# Design review: a nanobody against a Streptomyces GCN5 family acetyltransferase

Target sequence, possibly a single domain of the enzyme: MHLDPMVFRFTASGPSADTAFTRHAAEDGDRPADPFARRADLTKVGRVTVVRDRSALGPVIAGYFNASAPSSVPYGAALDEDDADWLADRLIEEDAPCVRSGGAGALLLKPTGAEPTWLFFGWSTPRG

Starting nanobody: QVQLQESGGGLVQAGGSLRLSCAASGNIFSSSPMGWYRQAPGKEREFVAGITGGGITVYADSVKGRFTISRDNAKNTVYLQMNSLKPEDTAVYYCAVPASRSRYPPSNNIYWGQGTQVTVSS

Computed backbone of the complex, before any changes:
């Protein structure tokens, strides 16, 4: 039986997006699968892309305010979690390159601790 | 129940400045996006400026470079500094705040203030 892809979204900390994702995926993999409350299979994510071009955030903000996109959204800057959530939602909805074909997008969040914190998002098949 | 209190409107000559304030009280989340809209007589309400909880700003083309939006998250207050005012800026200015963190479009459950009049004489 083919199961449709499902959205994942989570935060994780690590010195790089790859390390943070890998740590979280390992921790998630240690938890048992539940066929009646499925989670996305993070082992099927083959690529993590740090999203530095925030131009997609402009249309999200503009749509919220029914306005023109902002003229300057800092390239690669750490984002407030709410802003990052809005951008992630848009990128998932439009099936952006960062989440296509087994990819995960990563957005750097404003620091809350010693290590960088990242918002990860994308699509994957449900766990088993 | 959210209440929005706009202030700072008035009469000013063209080229002058005004600073509007909007304080939000009640059941509002502390990082809520906040925005300013305006409505001139006989026209539809139009967007002026907005600011996200994270401080990202957006402006209508007609005010870009002249108006500056800012916020104080601790007070749930947004400000609009209006410089180089033109007669075309004459309108009732409204503050707006969404009721929740819902995904866009934000049209559902928006709270509006009662407005403050800005009149720019030539």
């Amino acid at each position: 039986m083919h199961l449709d892809p499902m959205v994942f979204r989570f935060t994780a900390s690590g010195p790089s997006a790859d390390t943070a994702f890998t740590r979280h995926a390992a921790e998630d993999g240690d938890r048992p699968a539940d066929p009646f409350a499925r989670r996305a299979d993070l082992t099927k994510v083959g690529r993590v892309t740090v999203v530095r071009d925030r131009s997609a955030l402009g249309p999200v903000i503009a749509g919220y305010f029914n306005a023109s996109a902002p003229s300057s959204v800092p390239y690669g800057a750490a984002l407030d979690e709410d802003d990052a959530d809005w951008l992630a939602d848009r990128l998932i909805e439009e099936d952006a390159p960062c989440v296509r074909s087994g990819g995960a997008g990563a957005l750097l969040l404003k620091p809350t601790g010693a290590e960088p914190t990242w918002l990860f998002f994308g699509w994957s098949t449900p766990r088993g | 129940q959210v209440q929005l209190q706009e202030s700072g409107g008035g009469l000013v000559q063209a080229g002058g400045s005004l600073r509007l304030s909007c304080a939000a009280s009640g059941n509002i989340f502390s990082s809520s996006p906040m925005g300013w809209y305006r409505q001139a007589p006989g026209k539809e309400r139009e967007f002026v400026a907005g600011i996200t909880g994270g401080g990202i700003t957006v402006y209508a083309d007609s005010v870009k470079g002249r108006f500056t939006i800012s916020r104080d998250n601790a007070k749930n207050t947004v400000y609009l500094q209006m410089n180089s005012l033109k007669p075309e800026d004459t309108a009732v200015y409204y503050c707006a705040v969404p009721a929740s963190r819902s995904r866009y479009p934000p049209s559902n459950n928006i709270y509006w203030g009662q407005g403050t009049q800005v009149t720019v004489s030539s």

The site on the target comprises a helical stretch bearing I61, Y64 and F65, a loop region from N66 to D80, and an acidic helical stretch bearing D82, D83, W86, D89 and E93. The starting binder sets P33, F47, I56 and V58 against the hydrophobic residues. Its Y37 hydrogen-bonds to the backbone of target F65, T52 to target D83 and S31 to target D82, with which R101 forms a salt bridge.

All structures and effects on binding here are computed, presumably reasonable guesses that no measurement has checked. Numbering is sequential along each chain, not by an antibody scheme. Each step modifies the baseline, the best design up to that point.

## G50Y + R103L

The G50Y + R103L variant's predicted affinity decreases. In the baseline, the binder's G50 in CDR2 grazes target F65, and R103 in CDR3 grazes target R90 and E93. The variant has no reliable pose. Tyrosine may crowd F65, but its effect cannot be separated from the loss of the arginine.

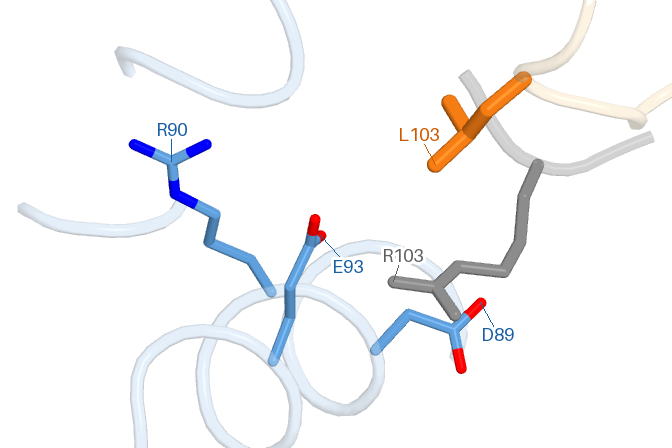
R103L overlaid on the baseline pose near target D89, R90 and E93, with the old side chain gray, the new one orange and target residues blue. Throughout, dashed lines are the polar contacts of just the one model drawn; the text counts only contacts that most of the models share.

## G54H + R103W

For G54H + R103W, the computed result is a loss of binding relative to the baseline. G54 in CDR2 lies at the fringe of target D80, D83 and K110. Both changes put rings where contact was marginal, and the binder's placement becomes uncertain. Either could be responsible.

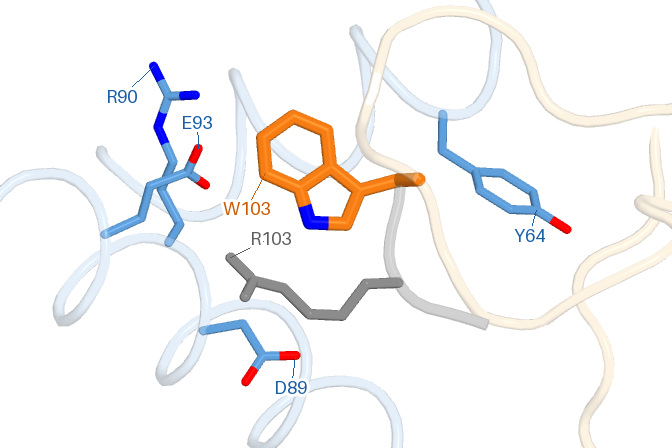
R103W overlaid on the baseline pose near target Y64, D89, R90 and E93.

## V58Y

Following V58Y, the binder is expected to bind less tightly. V58 in CDR2 rests against target I61, F65 and P70, whereas the tyrosine variant finds no convincing pose. This hydrophobic spot probably fits a compact side chain better than a long ring with a polar tip.

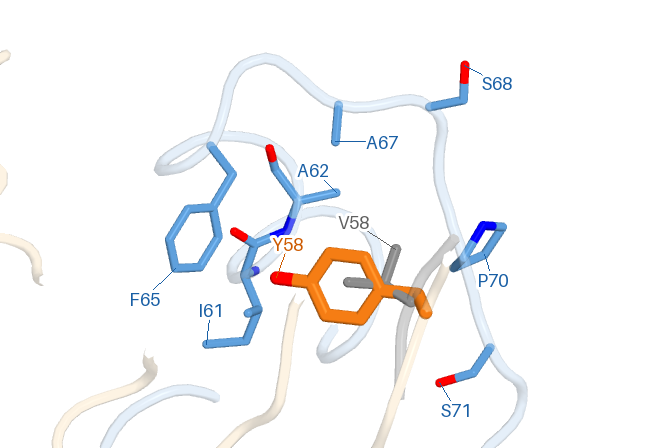
V58Y with target I61, F65 and P70.

## G54D + R101K

G54D + R101K is modelled as a worse binder than the baseline. Aspartate brings negative charge toward target D80 and D83. Lysine keeps the charge of R101 in CDR3 but lacks the guanidinium group that pairs with target D82. Either could explain why no dependable pose emerges.

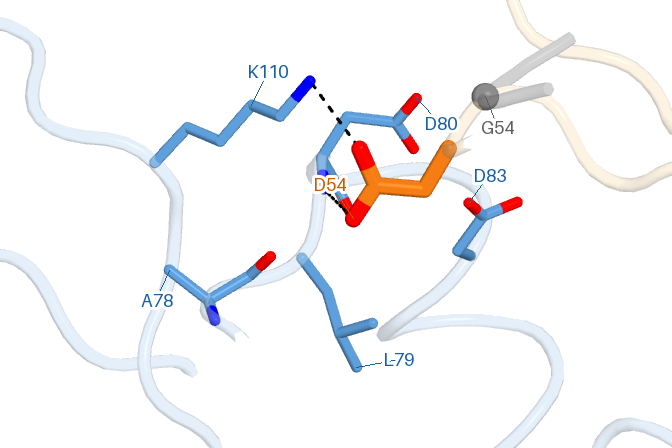
G54D with target D80, D83 and K110.

## G50K + Y59T

According to the prediction, G50K + Y59T makes the binder worse at holding the target, and its pose is unresolved. Y59 in CDR2 has no persistent target contact to lose. A long, charged side chain beside target F65 is the likelier problem, though the pair leaves that open.

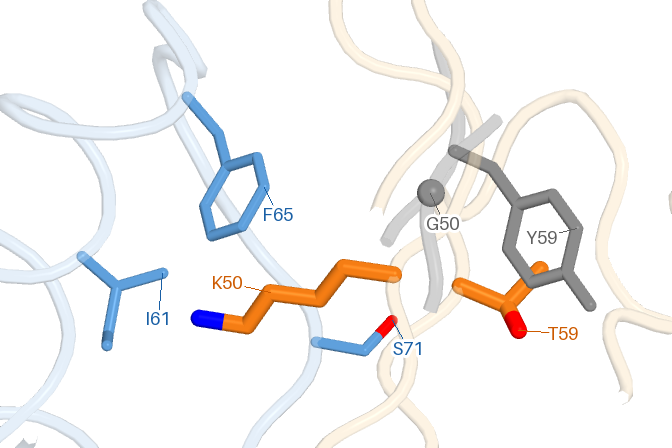
G50K and Y59T with target I61, F65 and S71.

## T52S

The T52S variant's predicted affinity increases, and it becomes the baseline. Serine at this CDR2 position keeps threonine's hydrogen bond to target D83 and its contact with target I61. Elsewhere, the binder's V58 picks up target G58 and A96 picks up target F65, while Y104 leaves target R90. Dropping a methyl group while keeping the hydroxyl may let the surfaces settle together more closely.

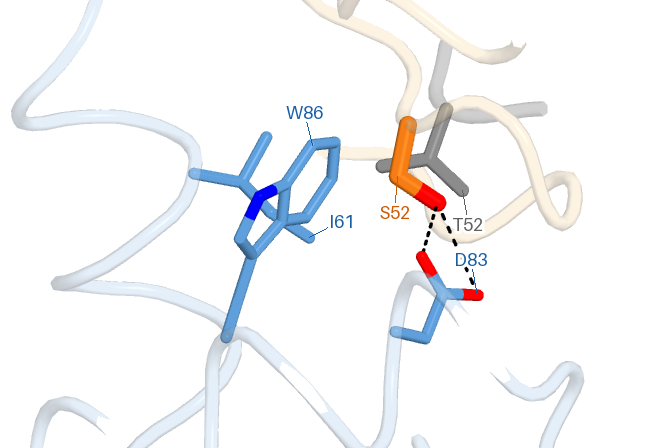
T52S with target I61, D83 and W86.

## P33G + Y104H

For P33G + Y104H, the prediction is weaker binding than the baseline. P33 in CDR1 nestles against target Y64, F65 and W86, while glycine merely brushes F65. H104 in CDR3 keeps tyrosine's contact with target E93 and adds a hydrogen bond to it. The binder's N108 also bonds to the backbone of target Y64, but the S31 bond to target D82 and the A96 contact with target F65 disappear. Lost aromatic contact plausibly outweighs the polar gains.

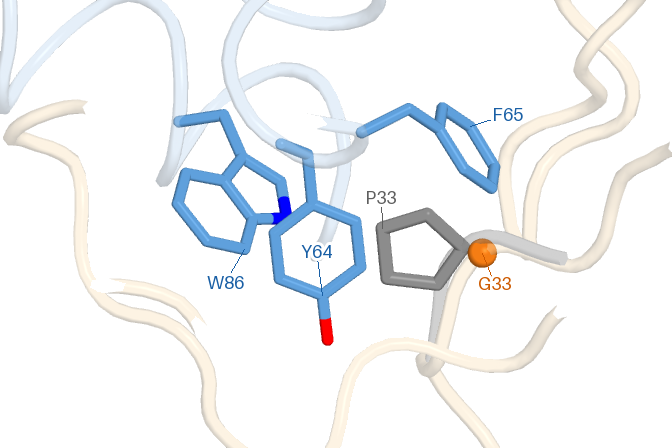
P33G with target Y64, F65 and W86.

## G54L + R103K

Following G54L + R103K, the binder is expected to bind far less tightly, with no credible pose. Leucine puts hydrophobic bulk beside target D80 and D83. R103 now lies near target R9, and lysine retains that like charge. Every replacement of G54 so far accompanies a loss, but always alongside another change.

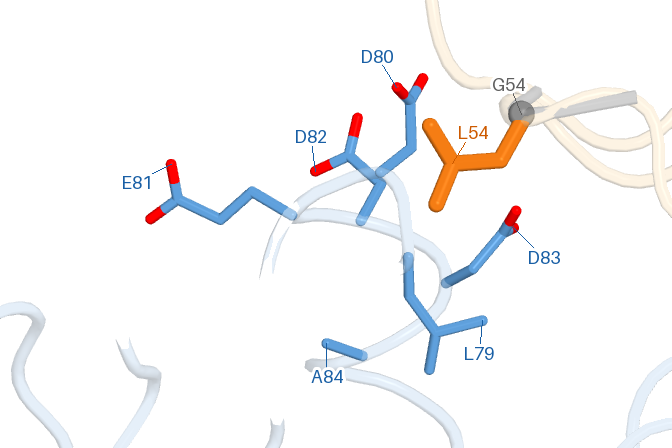
G54L overlaid on the baseline pose near target D80, D82 and D83.

## P105G

P105G is predicted to be a worse binder than the baseline. Neither residue at this CDR3 position keeps a lasting contact with the target, so contacts do not explain the result. Proline may help hold the loop in shape.

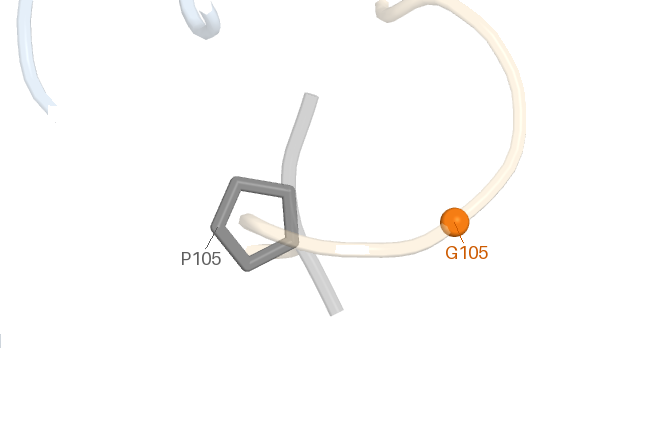
P105G, with the old binder overlaid on the new pose and no target residue close enough to draw.

## P98F + N108I

According to the prediction, P98F + N108I makes the binder much worse at holding the target. Locally, these CDR3 changes look attractive: F98 keeps proline's contacts with target Y64 and F65 and adds a backbone hydrogen bond to Y64, while I108 trades a faint contact with target N66 for packing against Y64.

The pose shifts, however. The binder's G54 gains a backbone bond to target D83, but Y37 and A96 lose their packing against target F65, and V58 loses target G58. The added bulk may lever the binder out of its seat.

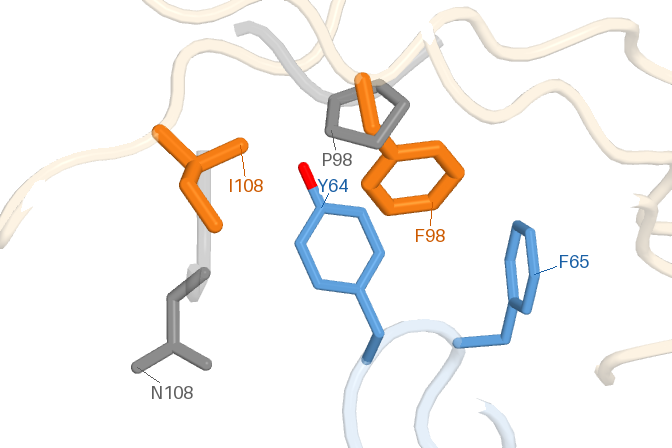
P98F and N108I with target Y64 and F65, the old binder overlaid on the new pose.

## G35R + I56G

The G35R + I56G variant's predicted affinity falls sharply, and no trustworthy pose remains. G35 in CDR1 just reaches target F65, so arginine may crowd that ring. Glycine at 56 removes a CDR2 side chain that lies against target I61, V73 and D83. Both are plausible causes.

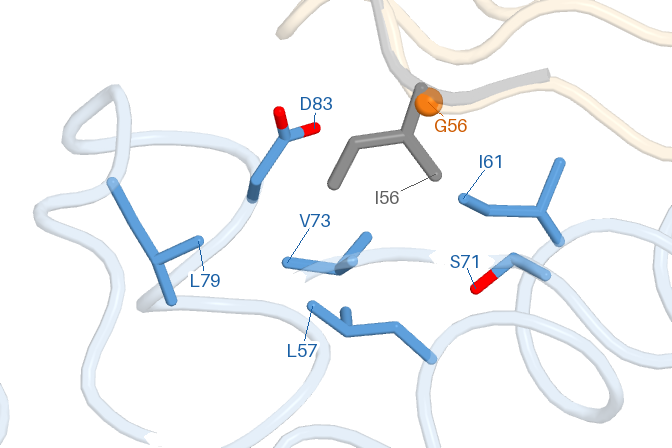
I56G overlaid on the baseline pose near target I61, V73 and D83.

## R103S

For R103S, the computed result is a loss of binding relative to the baseline. Serine removes the like charge near target R9 and touches target Y64, while the binder's R101 gains target W86 and Y104 regains target R90. These apparently favorable contacts do not account for the loss. Here arginine outperforms serine despite its positive neighbor.

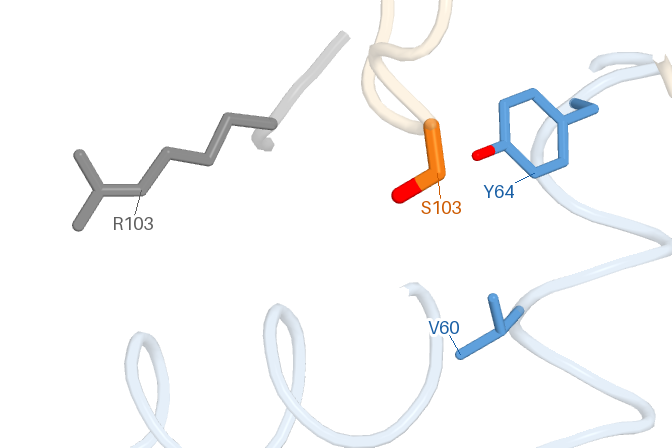
R103S with target V60 and Y64, the old binder overlaid on the new pose.

## G35L + N108S

Following G35L + N108S, the binder is expected to bind far less tightly and cannot be placed with confidence. N108 only skims target N66, which makes G35L the stronger suspect. With both arginine and leucine accompanying large losses, position 35 may lack room beside target F65, though neither is tested alone.

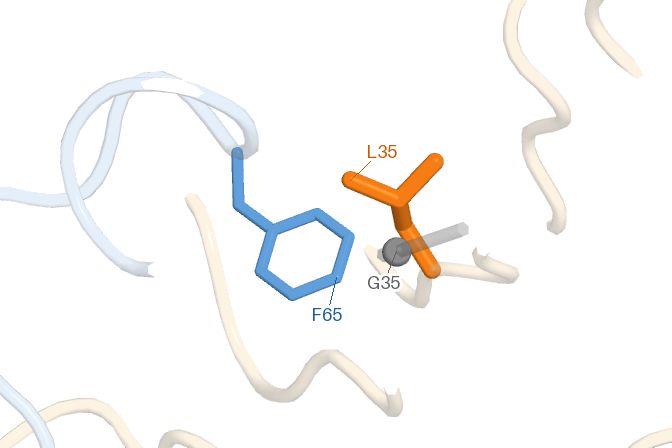
G35L with target F65.

## P33L + T57A

P33L + T57A is modelled as a better binder than the baseline, and both changes carry forward. Leucine keeps proline's contacts with target Y64, F65 and W86, while alanine in CDR2 gives up threonine's slight touch on target S71. The binder's S52 loses target I61, and A96 loses target F65. Leucine may fill the aromatic cluster more fully, consistent with the loss when glycine is there, but T57A could also contribute.

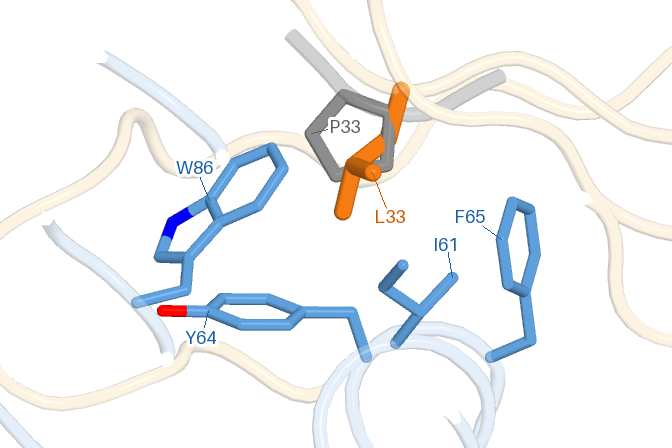
P33L with target I61, Y64, F65 and W86.

## G50T

According to the prediction, G50T makes the binder much worse at holding the target. Glycine's glancing contact with target F65 gives way to an unresolved pose. This change stands alone, and together with the tyrosine and lysine variants it suggests that the glycine leaves space F65 needs.

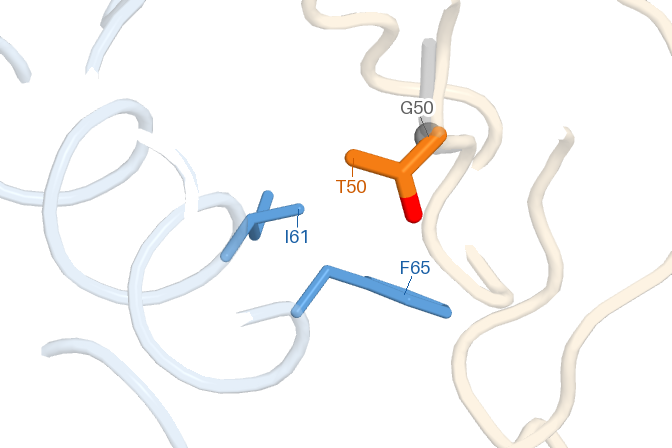
G50T with target I61 and F65.

## N108G + N109K + I110L

The N108G + N109K + I110L variant's predicted affinity increases, and all three CDR3 changes are kept. By now N108 packs against target N66 and hydrogen-bonds to it, and glycine gives all of that up. Position 109 has no stable target contact before or after. L110 settles against target F65, where isoleucine only brushed target Y64, F65 and N66.

The binder's S52 exchanges target W86 for I61, and Y104 gains target E93. Better packing on F65 or a more accommodating loop could explain the gain, but no change can be credited individually.

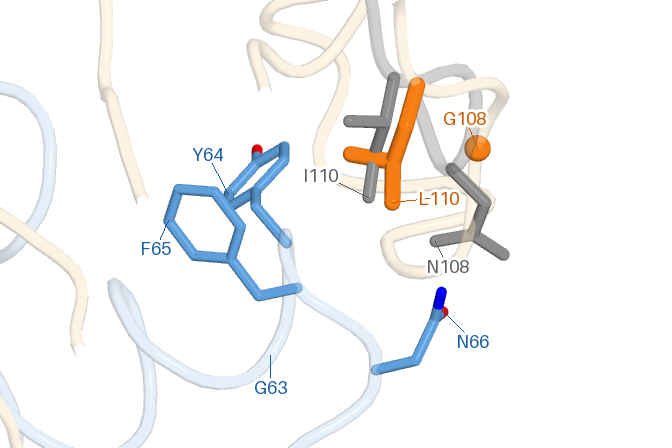
I110L and N108G with target G63, Y64, F65 and N66.

## The final design

The best design overall is P33L + T52S + T57A + N108G + N109K + I110L: QVQLQESGGGLVQAGGSLRLSCAASGNIFSSSLMGWYRQAPGKEREFVAGISGGGIAVYADSVKGRFTISRDNAKNTVYLQMNSLKPEDTAVYYCAVPASRSRYPPSGKLYWGQGTQVTVSS

It is predicted to bind far better than the starting nanobody, with moderate confidence in the modelled interface.

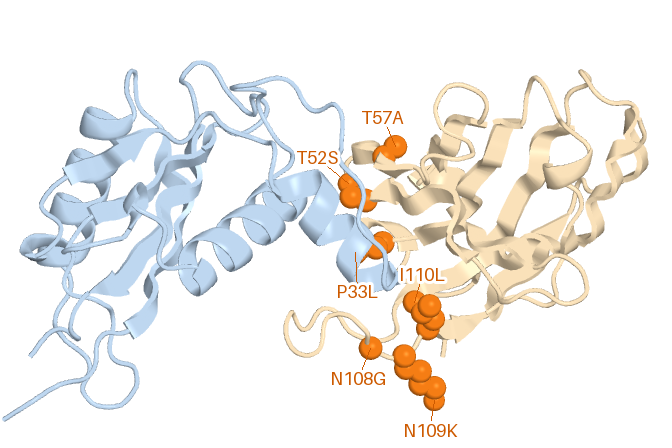
The final complex, with the target pale blue, the binder pale orange and side chains that differ from the start as orange spheres.

## What this target wants

The predictions favor close hydrophobic packing around target F65, supplied by the binder's L33, Y37, F47, P98 and L110, with Y37 also bonding to the F65 backbone. L33 additionally reaches target I61, Y64 and W86, while I56 and V58 cover I61 with aliphatic side chains.

Along the acidic helix, they favor a small hydroxyl side chain at binder position 52 for target D83, and the design retains R101 for the salt bridge to target D82. Arginine stays at 103, where it ends up against target D89, and the backbones of binder S102 and R103 bond to target Y64.

The clearest things to avoid are added bulk at binder position 50, tyrosine at 58, serine at 103 and glycine at 105. Paired changes also argue, less firmly, against replacing G35 or G54, enlarging P98, or stripping the side chains from 33 and 56. Glycines that hardly touch this target may be providing clearance, and added contacts do not by themselves mean better predicted binding.